The starting design is a 66-residue minibinder of four helices, which sits with its first two helices and its C-terminus against a DUF4467 domain-containing protein from Bacillus. All structures and binding effects described here come from computational prediction, and none has been measured.

The target sequence: MRRVLGCMVISAVALMSGCSNTYDKEIDKIISLESVKIKDAKKDIDKVERDKTCIKVYEDGRLIELNYKIRKGDSVSAYYKNIKGNYKWVVDSVAKATVNLEGKPVYQENNCE

The starting binder: QKREIFLRMVRYLEERDQEELQKLMQLVEEGMEENESPEEIIRDLKDNHGFSEEAIIIIIIIILYN

This is the structural model for those sequences.
């Protein structure tokens, strides 16, 4: 019952549904991967903050899109795909080919407008 | 039939080194902006930059579809 304690959702529906969103662990992993990537690239920020990132999940978690702003206010998009059980950064044009075929995300978080 | 072939091409690119792929896609786009024919782009990148002809062709297709 550790997840019940972590969520602290009072309603019985929340207990039956579980304590975390379906993609929470995958999203945290990908935020960590992108933070390493931008730190290595010496961008003008040194980590990606989940609560300031538009996150869209496609293909039941197989493809996750991040969109966030760097210090100058420019938007950065990054795509990660689960390939053989591991999330791997994928070039935007290649990942967008999958996005264009799938259409709408199955989950999204934060203001993606 | 076309959807399956397209998805195979996408999967092929996903399995490549993505940093090298990003450079290759940029070079192909630059060639298209300079009005080079697909044949010229393939020859230049294969002969002068050592990229796989297969990868170059698939990239051109993906760019044209997107």
């Amino acid at each position: 019952m550790r997840r019940v304690l972590g969520c602290m959702v009072i309603s019985a529906v929340a207990l039956m549904s579980g304590c975390s969103n379906t993609y929470d662990k995958e999203i945290d992993k990908i935020i960590s991967l992108e933070s390493v990537k931008i730190k290595d690239a010496k961008k003008d920020i040194d980590k990606v903050e989940r609560d300031k990132t538009c996150i869209k999940v496609y293909e039941d978690g197989r493809l996750i899109e991040l969109n966030y702003k760097i210090r100058k206010g420019d938007s950065v998009s990054a795509y990660y795909k689960n390939i053989k059980g591991n999330y791997k950064w994928v070039v935007d044009s290649v990942a967008k080919a999958t996005v264009n075929l799938e259409g709408k995300p199955v989950y999204q978080e934060n203001n993606c407008e | 039939q076309k959807r399956e072939i397209f998805l195979r091409m996408v999967r092929y690119l996903e399995e490549r080194d993505q940093e090298e792929l990003q450079k290759l896609m940029q070079l192909v786009e630059e060639g298209m902006e300079e009005n080079e024919s697909p044949e010229e782009i393939i020859r230049d990148l294969k002969d002068n930059h050592g990229f796989s002809e297969e990868a170059i062709i698939i990239i051109i297709i993906i760019i044209l579809y997107n």

On binder helix 1, F6, L7 and L13 cover a nonpolar stripe of a target helix, formed by V94, A97 and L101. Salt bridges flank this patch, from binder R3 to target E102 and from binder E14 to target K81. On helix 2, Q18 lies along target W89, V90 and V91 and hydrogen bonds to the V91 backbone, while L21 and M25 rest on target V91 and S93, respectively. The binder's terminal N66 hydrogen bonds to target N100 and the S93 backbone.

The first design combines R16Q, I59M and Y65F, and its predicted affinity is higher. In the loop after helix 1, Q16 gives up the arginine's backbone hydrogen bond to target K88 and only brushes that residue. On helix 4, M59 comes just within reach of target S93 and V94, while position 65 still has no lasting contact. Binder M25 also picks up target V91. These small shifts do not clearly explain the gain or single out an edit. All three carry forward in the working design.

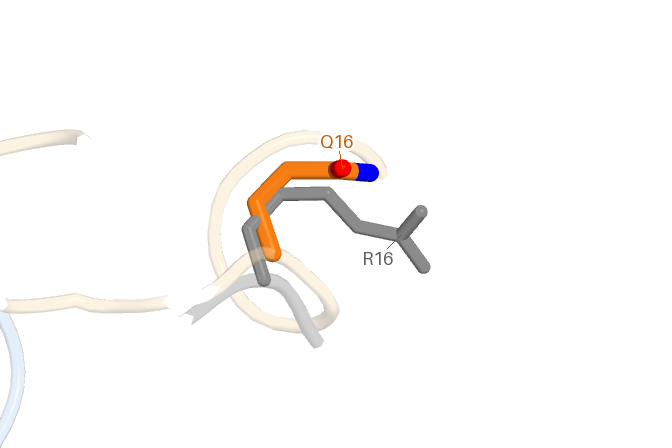
R16Q, with the old side chain gray and the new one orange; target residues, blue in the close-ups, are too distant to appear here. Dashes in these pictures mark polar contacts in a single prediction; a bond that most other predictions lack is treated as absent in the text.

M25E, on helix 2, is predicted to boost binding. The glutamate keeps the methionine's packing against target V91 and S93 and adds hydrogen bonds to both the side chain and backbone of S93. That serine lies near the start of a helix, where backbone amides often lack partners, so an acceptor probably satisfies groups that methionine could only cover. E25 joins the working design.

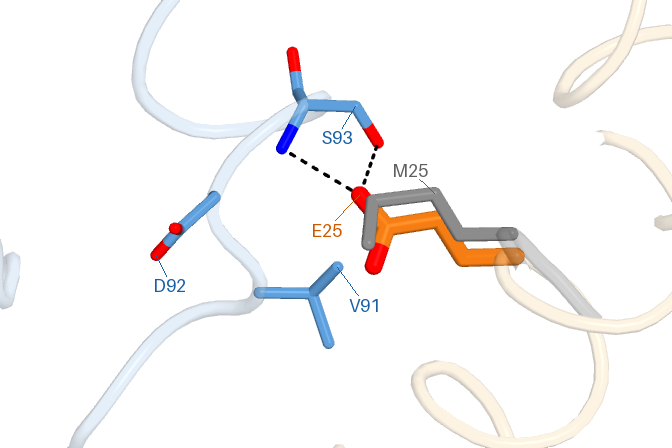
M25E beside target V91, D92 and S93.

Q22L leaves predicted affinity about the same. Glutamine and leucine both lean on target W89 from helix 2, and the more hydrophobic side chain appears to gain nothing extra from the ring. Q22 stays.

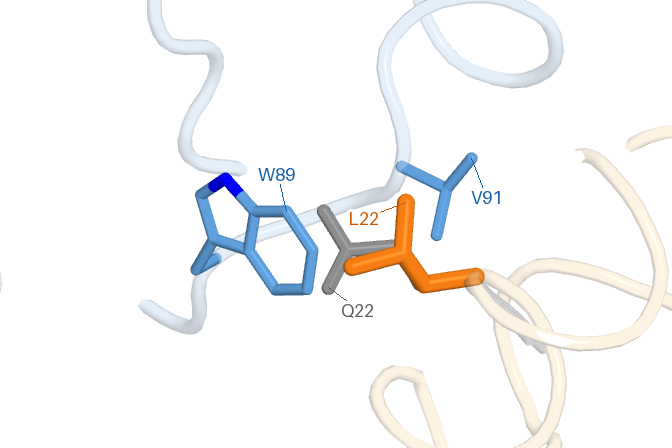
Q22L with target W89 and V91.

E36M is neither favored nor disfavored by the calculation. This binder loop position makes no sustained contact with the target as either residue, and the edit is not kept.

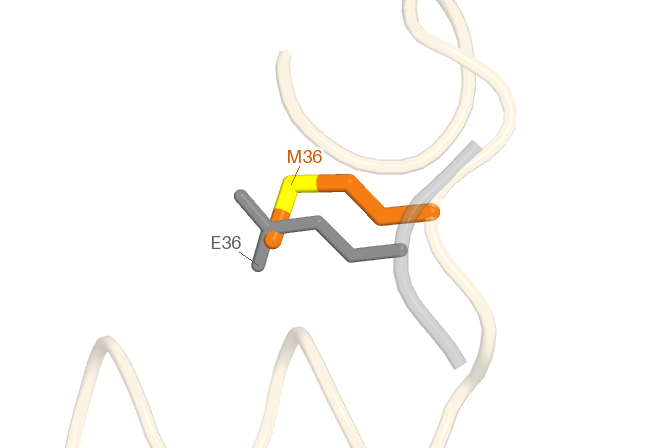
E36M, with no target residue near enough to draw.

Together, E14Q and E25P are predicted to diminish binding sharply. Q14 still reaches target K81, but a hydrogen bond replaces the salt bridge, and binder R11 now brings its own positive charge near that lysine. P25 keeps the packing but loses both hydrogen bonds to target S93, and proline may also distort helix 2. Binder I62 and N66 lose their hold on S93 too. Either edit could be responsible, and both are dropped.

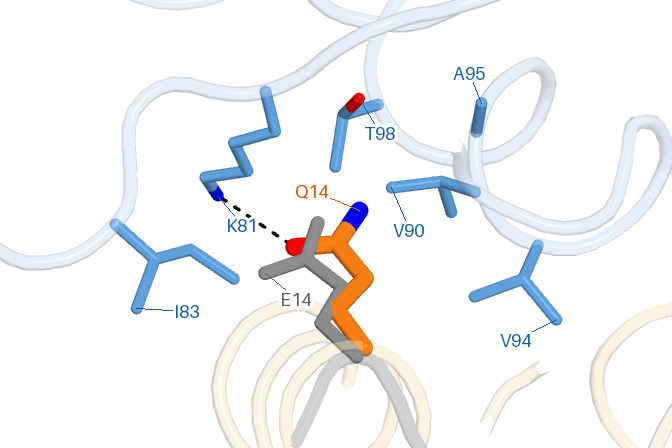
E14Q among target residues including K81, V90 and V94.

With L13F, Q18Y and E25D, predicted affinity is far lower. The binder cannot be placed reliably, so there are no new contacts to read. Aromatic rings might crowd the sites where L13 met target V94 and Q18 met the V91 backbone, and aspartate might fall short of target S93, but these are conjectures. The working design stands.

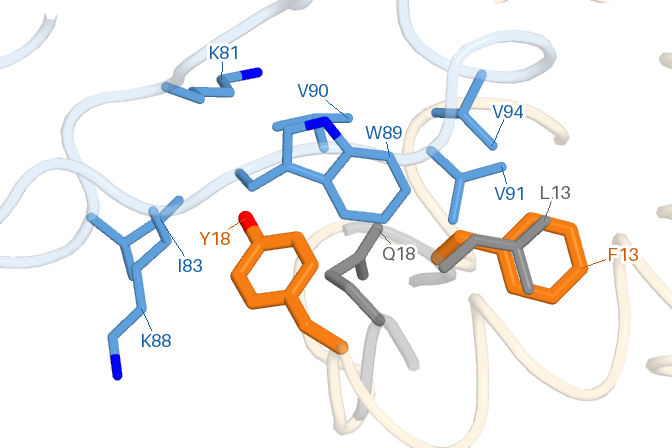
Q18Y and L13F, with target residues including W89, V90, V91 and V94.

The pair Q18M and N66Q is disfavored by the calculation. M18 spreads along target K88 through V91 but cannot make the glutamine's hydrogen bond to the V91 backbone. Q66 retains the bond to the target S93 backbone while losing N100 and K96. A salt bridge from binder R3 to target E102 does not make up the difference. The lost polar contacts are a plausible cause, though the edits cannot be separated, and neither is kept.

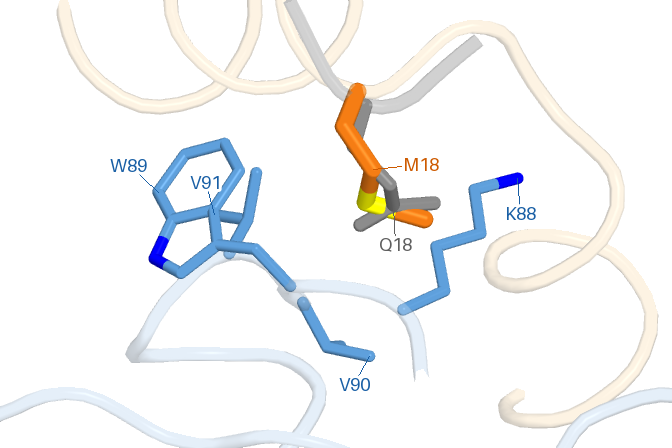
Q18M alongside target K88, W89, V90 and V91.

Combining F6D with E15Y on helix 1 gives much lower predicted affinity. F6 covered target A97 and L101, whereas D6 has no stable contact, as one might expect of a short, charged group facing a nonpolar surface. Y15 gains packing against target I83, where the glutamate only grazed K88. The aspartate is the likelier cause, although it is not tested alone. Both edits are discarded.

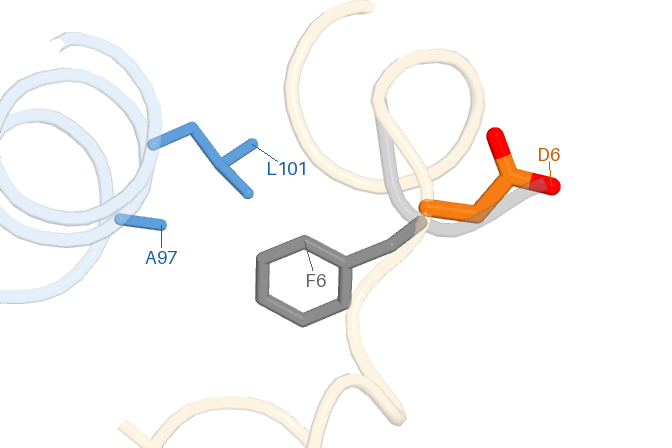
F6D opposite target A97 and L101.

E25R is predicted to diminish binding greatly. Arginine forms a salt bridge with target D92, but gives up the packing on V91 and S93 and the hydrogen bonds to S93. Binder I62 also comes off that serine. Pairing with a nearby charge seems a poor exchange for a close fit at the start of the target helix, so E25 remains.

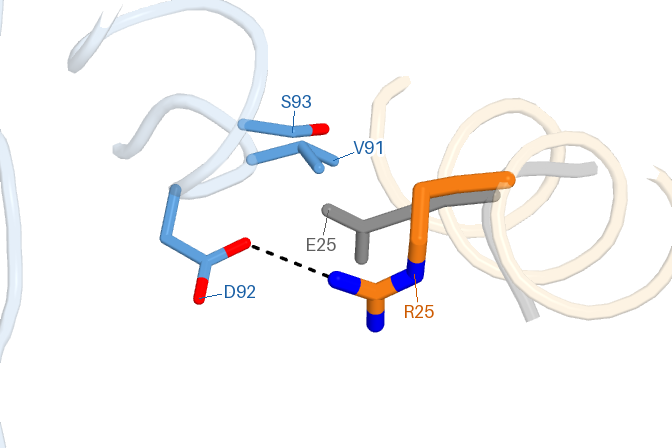
E25R near target V91, D92 and S93.

A design carrying Q1S, L7R and K46R shows essentially no change in predicted affinity. R7 lies against target L101 as the leucine did, presumably through its aliphatic stem, and adds a salt bridge to E102. Binder R3 gains a hydrogen bond to the L101 backbone, while position 1 at the N-terminus and position 46 on helix 3 stay out of the interface. The added polar contacts bring no evident net benefit, and none of the edits is adopted.

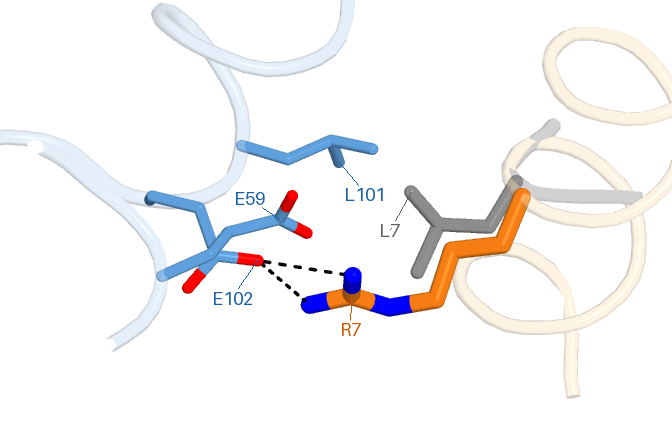
L7R with target E59, L101 and E102.

E25Q comes out level with the working design in the calculation. Glutamine preserves the packing on target V91 and S93 and both hydrogen bonds to S93, and adds one to D92. This suggests that the position depends on reach and hydrogen bonding more than on negative charge. The glutamate is retained.

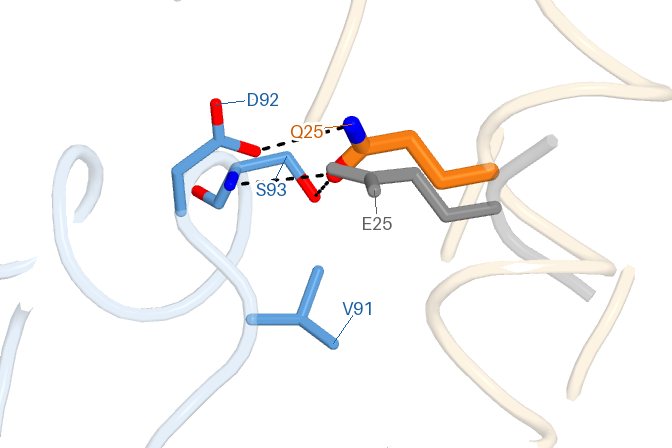
E25Q next to target V91, D92 and S93.

For I62L, on helix 4, predicted affinity is lower. The side chain's contact moves from target S93 to V94, and binder R3 gains a salt bridge to target E102. Since isoleucine and leucine are isomers, the loss probably reflects shape, with the beta-branched residue fitting better against S93. I62 stays.

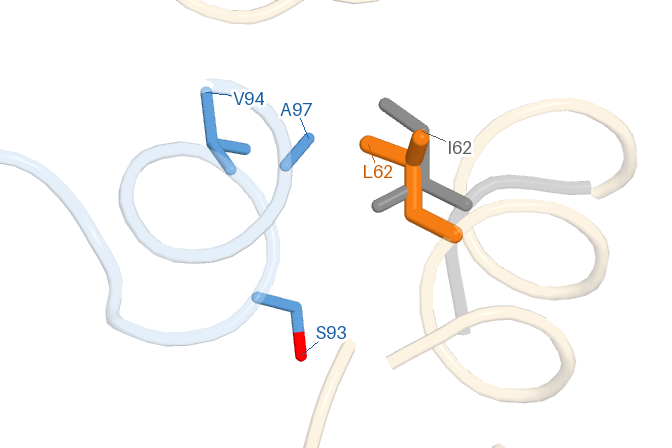
I62L facing target S93, V94 and A97.

L7I makes little difference to predicted binding. Isoleucine only skims target L101, where leucine packed against it, so that contact from position 7 seems to contribute little. The working design keeps its leucine.

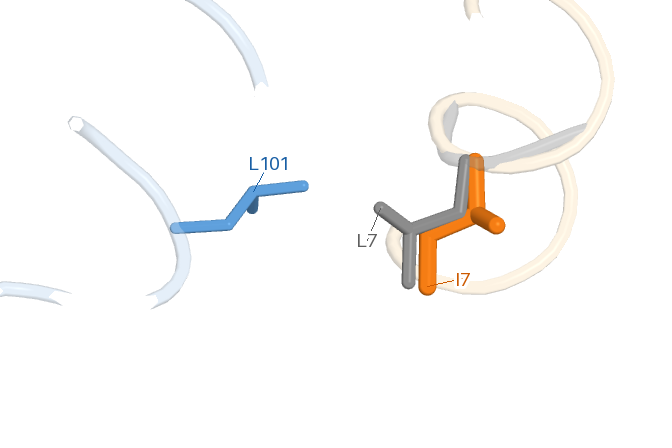
L7I beside target L101.

The combination of L7F, E14I and Q18W is strongly disfavored by the calculation. No dependable binding arrangement emerges, so any explanation rests on the old contacts. Isoleucine cannot form the salt bridge from E14 to target K81, and tryptophan is unlikely to reproduce the fit of Q18 against the target V91 backbone. What F7 does at target L101 is unknown. None of the three is carried forward.

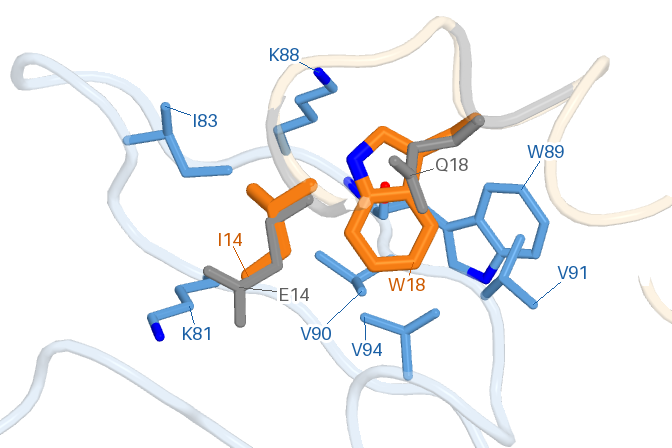
Q18W and E14I laid onto the earlier design's pose, near target residues including K81, W89 and V91.

Q1S and F6V together are predicted to boost binding. Position 1 remains free of the target. V6 keeps the phenylalanine's contact with target L101 but leaves A97, which binder I62 and F65 now cover, and binder V10 settles onto target V94. A smaller nonpolar residue may let helices 1 and 4 close more snugly around the target helix. That points to F6V, although no design isolates it. Both edits enter the working design.

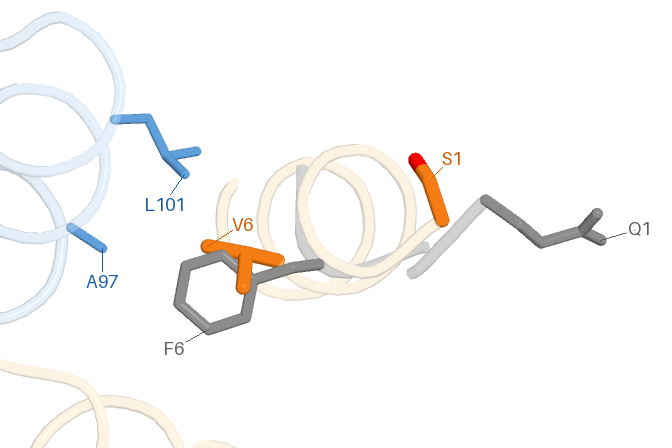
F6V and Q1S, with target A97 and L101.

With L13F, Q18R and Q22D, predicted affinity falls a long way. F13 still meets target V94, and D22 still meets W89. R18, however, leaves target V90 and V91, shifts its hydrogen bond to the W89 backbone and puts a positive charge close to K88. Helix 4 loosens as well, with I62 losing target A97 and F65 losing L101. The arginine is the most obvious suspect, but the other edits may contribute, and all are set aside.

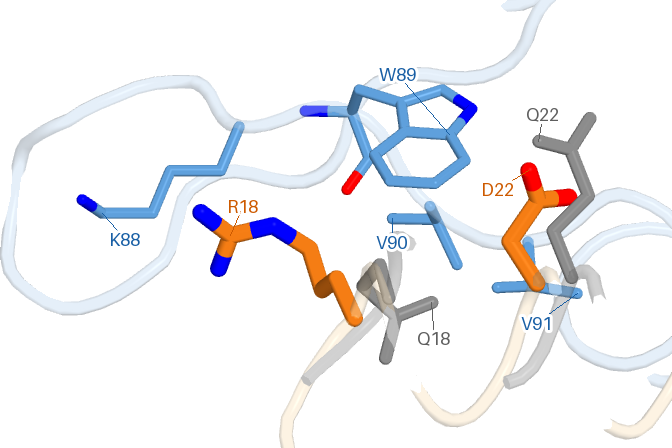
Q18R and Q22D along target K88, W89, V90 and V91.

The calculation heavily disfavors the set E14M, L21M and E25S. M14 lies against target K81, V90 and V94 but has no salt bridge, and M21 scarcely reaches target V91, on which the leucine rested. S25 hydrogen bonds to the target S93 side chain but lacks the glutamate's backbone bond and packing. Binder Q22 gains contact with V91, while Q18 loses its packing there and I62 leaves S93. The loss may be spread over several sites, and the edits are not kept.

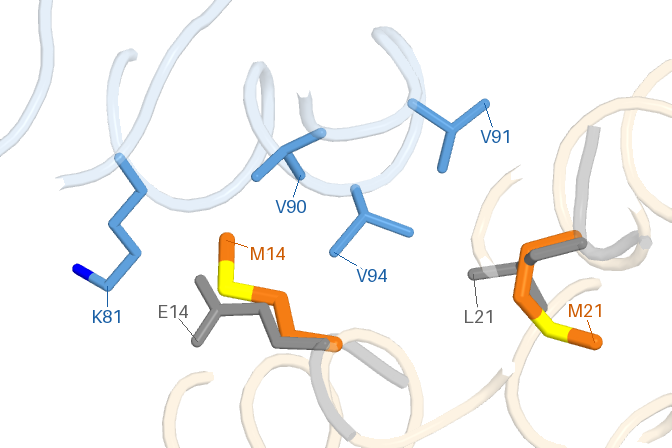
E14M and L21M with target K81, V90, V91 and V94.

E19R has no appreciable effect on predicted binding. Either side chain makes only glancing contact with target W89 from helix 2, which may be why the charge reversal is tolerated. E19 stays.

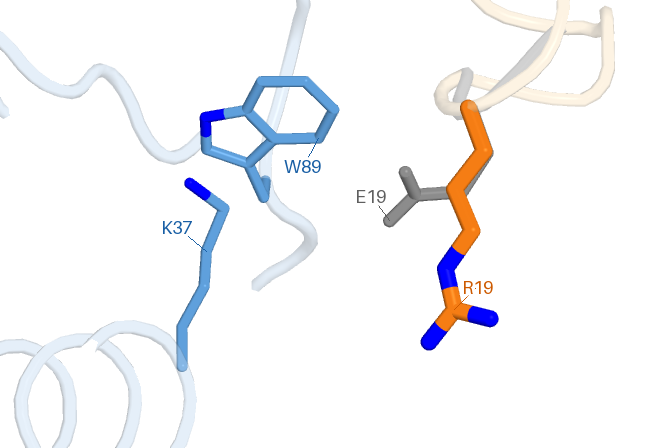
E19R near target K37 and W89.

The best design overall carries Q1S, F6V, R16Q, M25E, I59M and Y65F. Its predicted affinity is far higher than that of the start, and its interface is modelled with confidence.

Its sequence: SKREIVLRMVRYLEEQDQEELQKLEQLVEEGMEENESPEEIIRDLKDNHGFSEEAIIIMIIIILFN

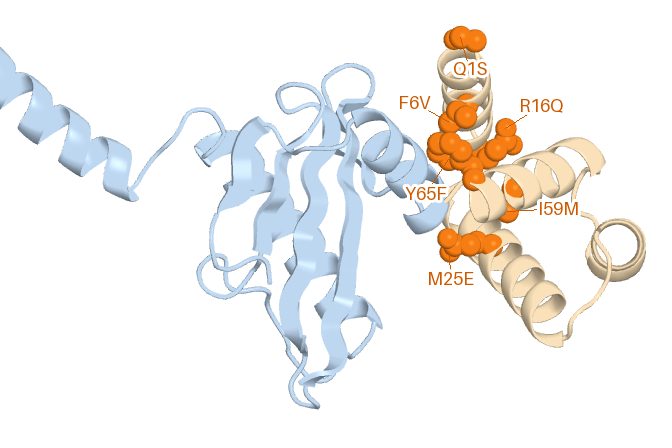
The final complex, with the target pale blue, the binder pale orange and the side chains that differ from the start as orange spheres.

Against this target, the predictions favor a binder that covers the V94, A97 and L101 stripe with well-fitted nonpolar side chains, here binder V6, V10, L13, I62 and F65, with L21 against target V91. Polar anchors surround that patch. The clearest is binder position 25, where glutamate or glutamine hydrogen bonds to both the side chain and backbone of target S93. Designs with several edits at once also support keeping binder Q18 on the target V91 backbone, E14 paired with target K81, and N66 reaching target S93 and N100.

The predictions argue against arginine at binder position 25 and leucine at 62. With less certainty about the individual cause, they also argue against proline or a short side chain at 25, aspartate at 6, an uncharged residue at 14, and aromatic, cationic or nonpolar replacements at 18. Binder positions 7, 19 and 22 tolerate some variation, but adding a salt bridge or more hydrophobic surface around the rim brings no predicted gain in the designs tried.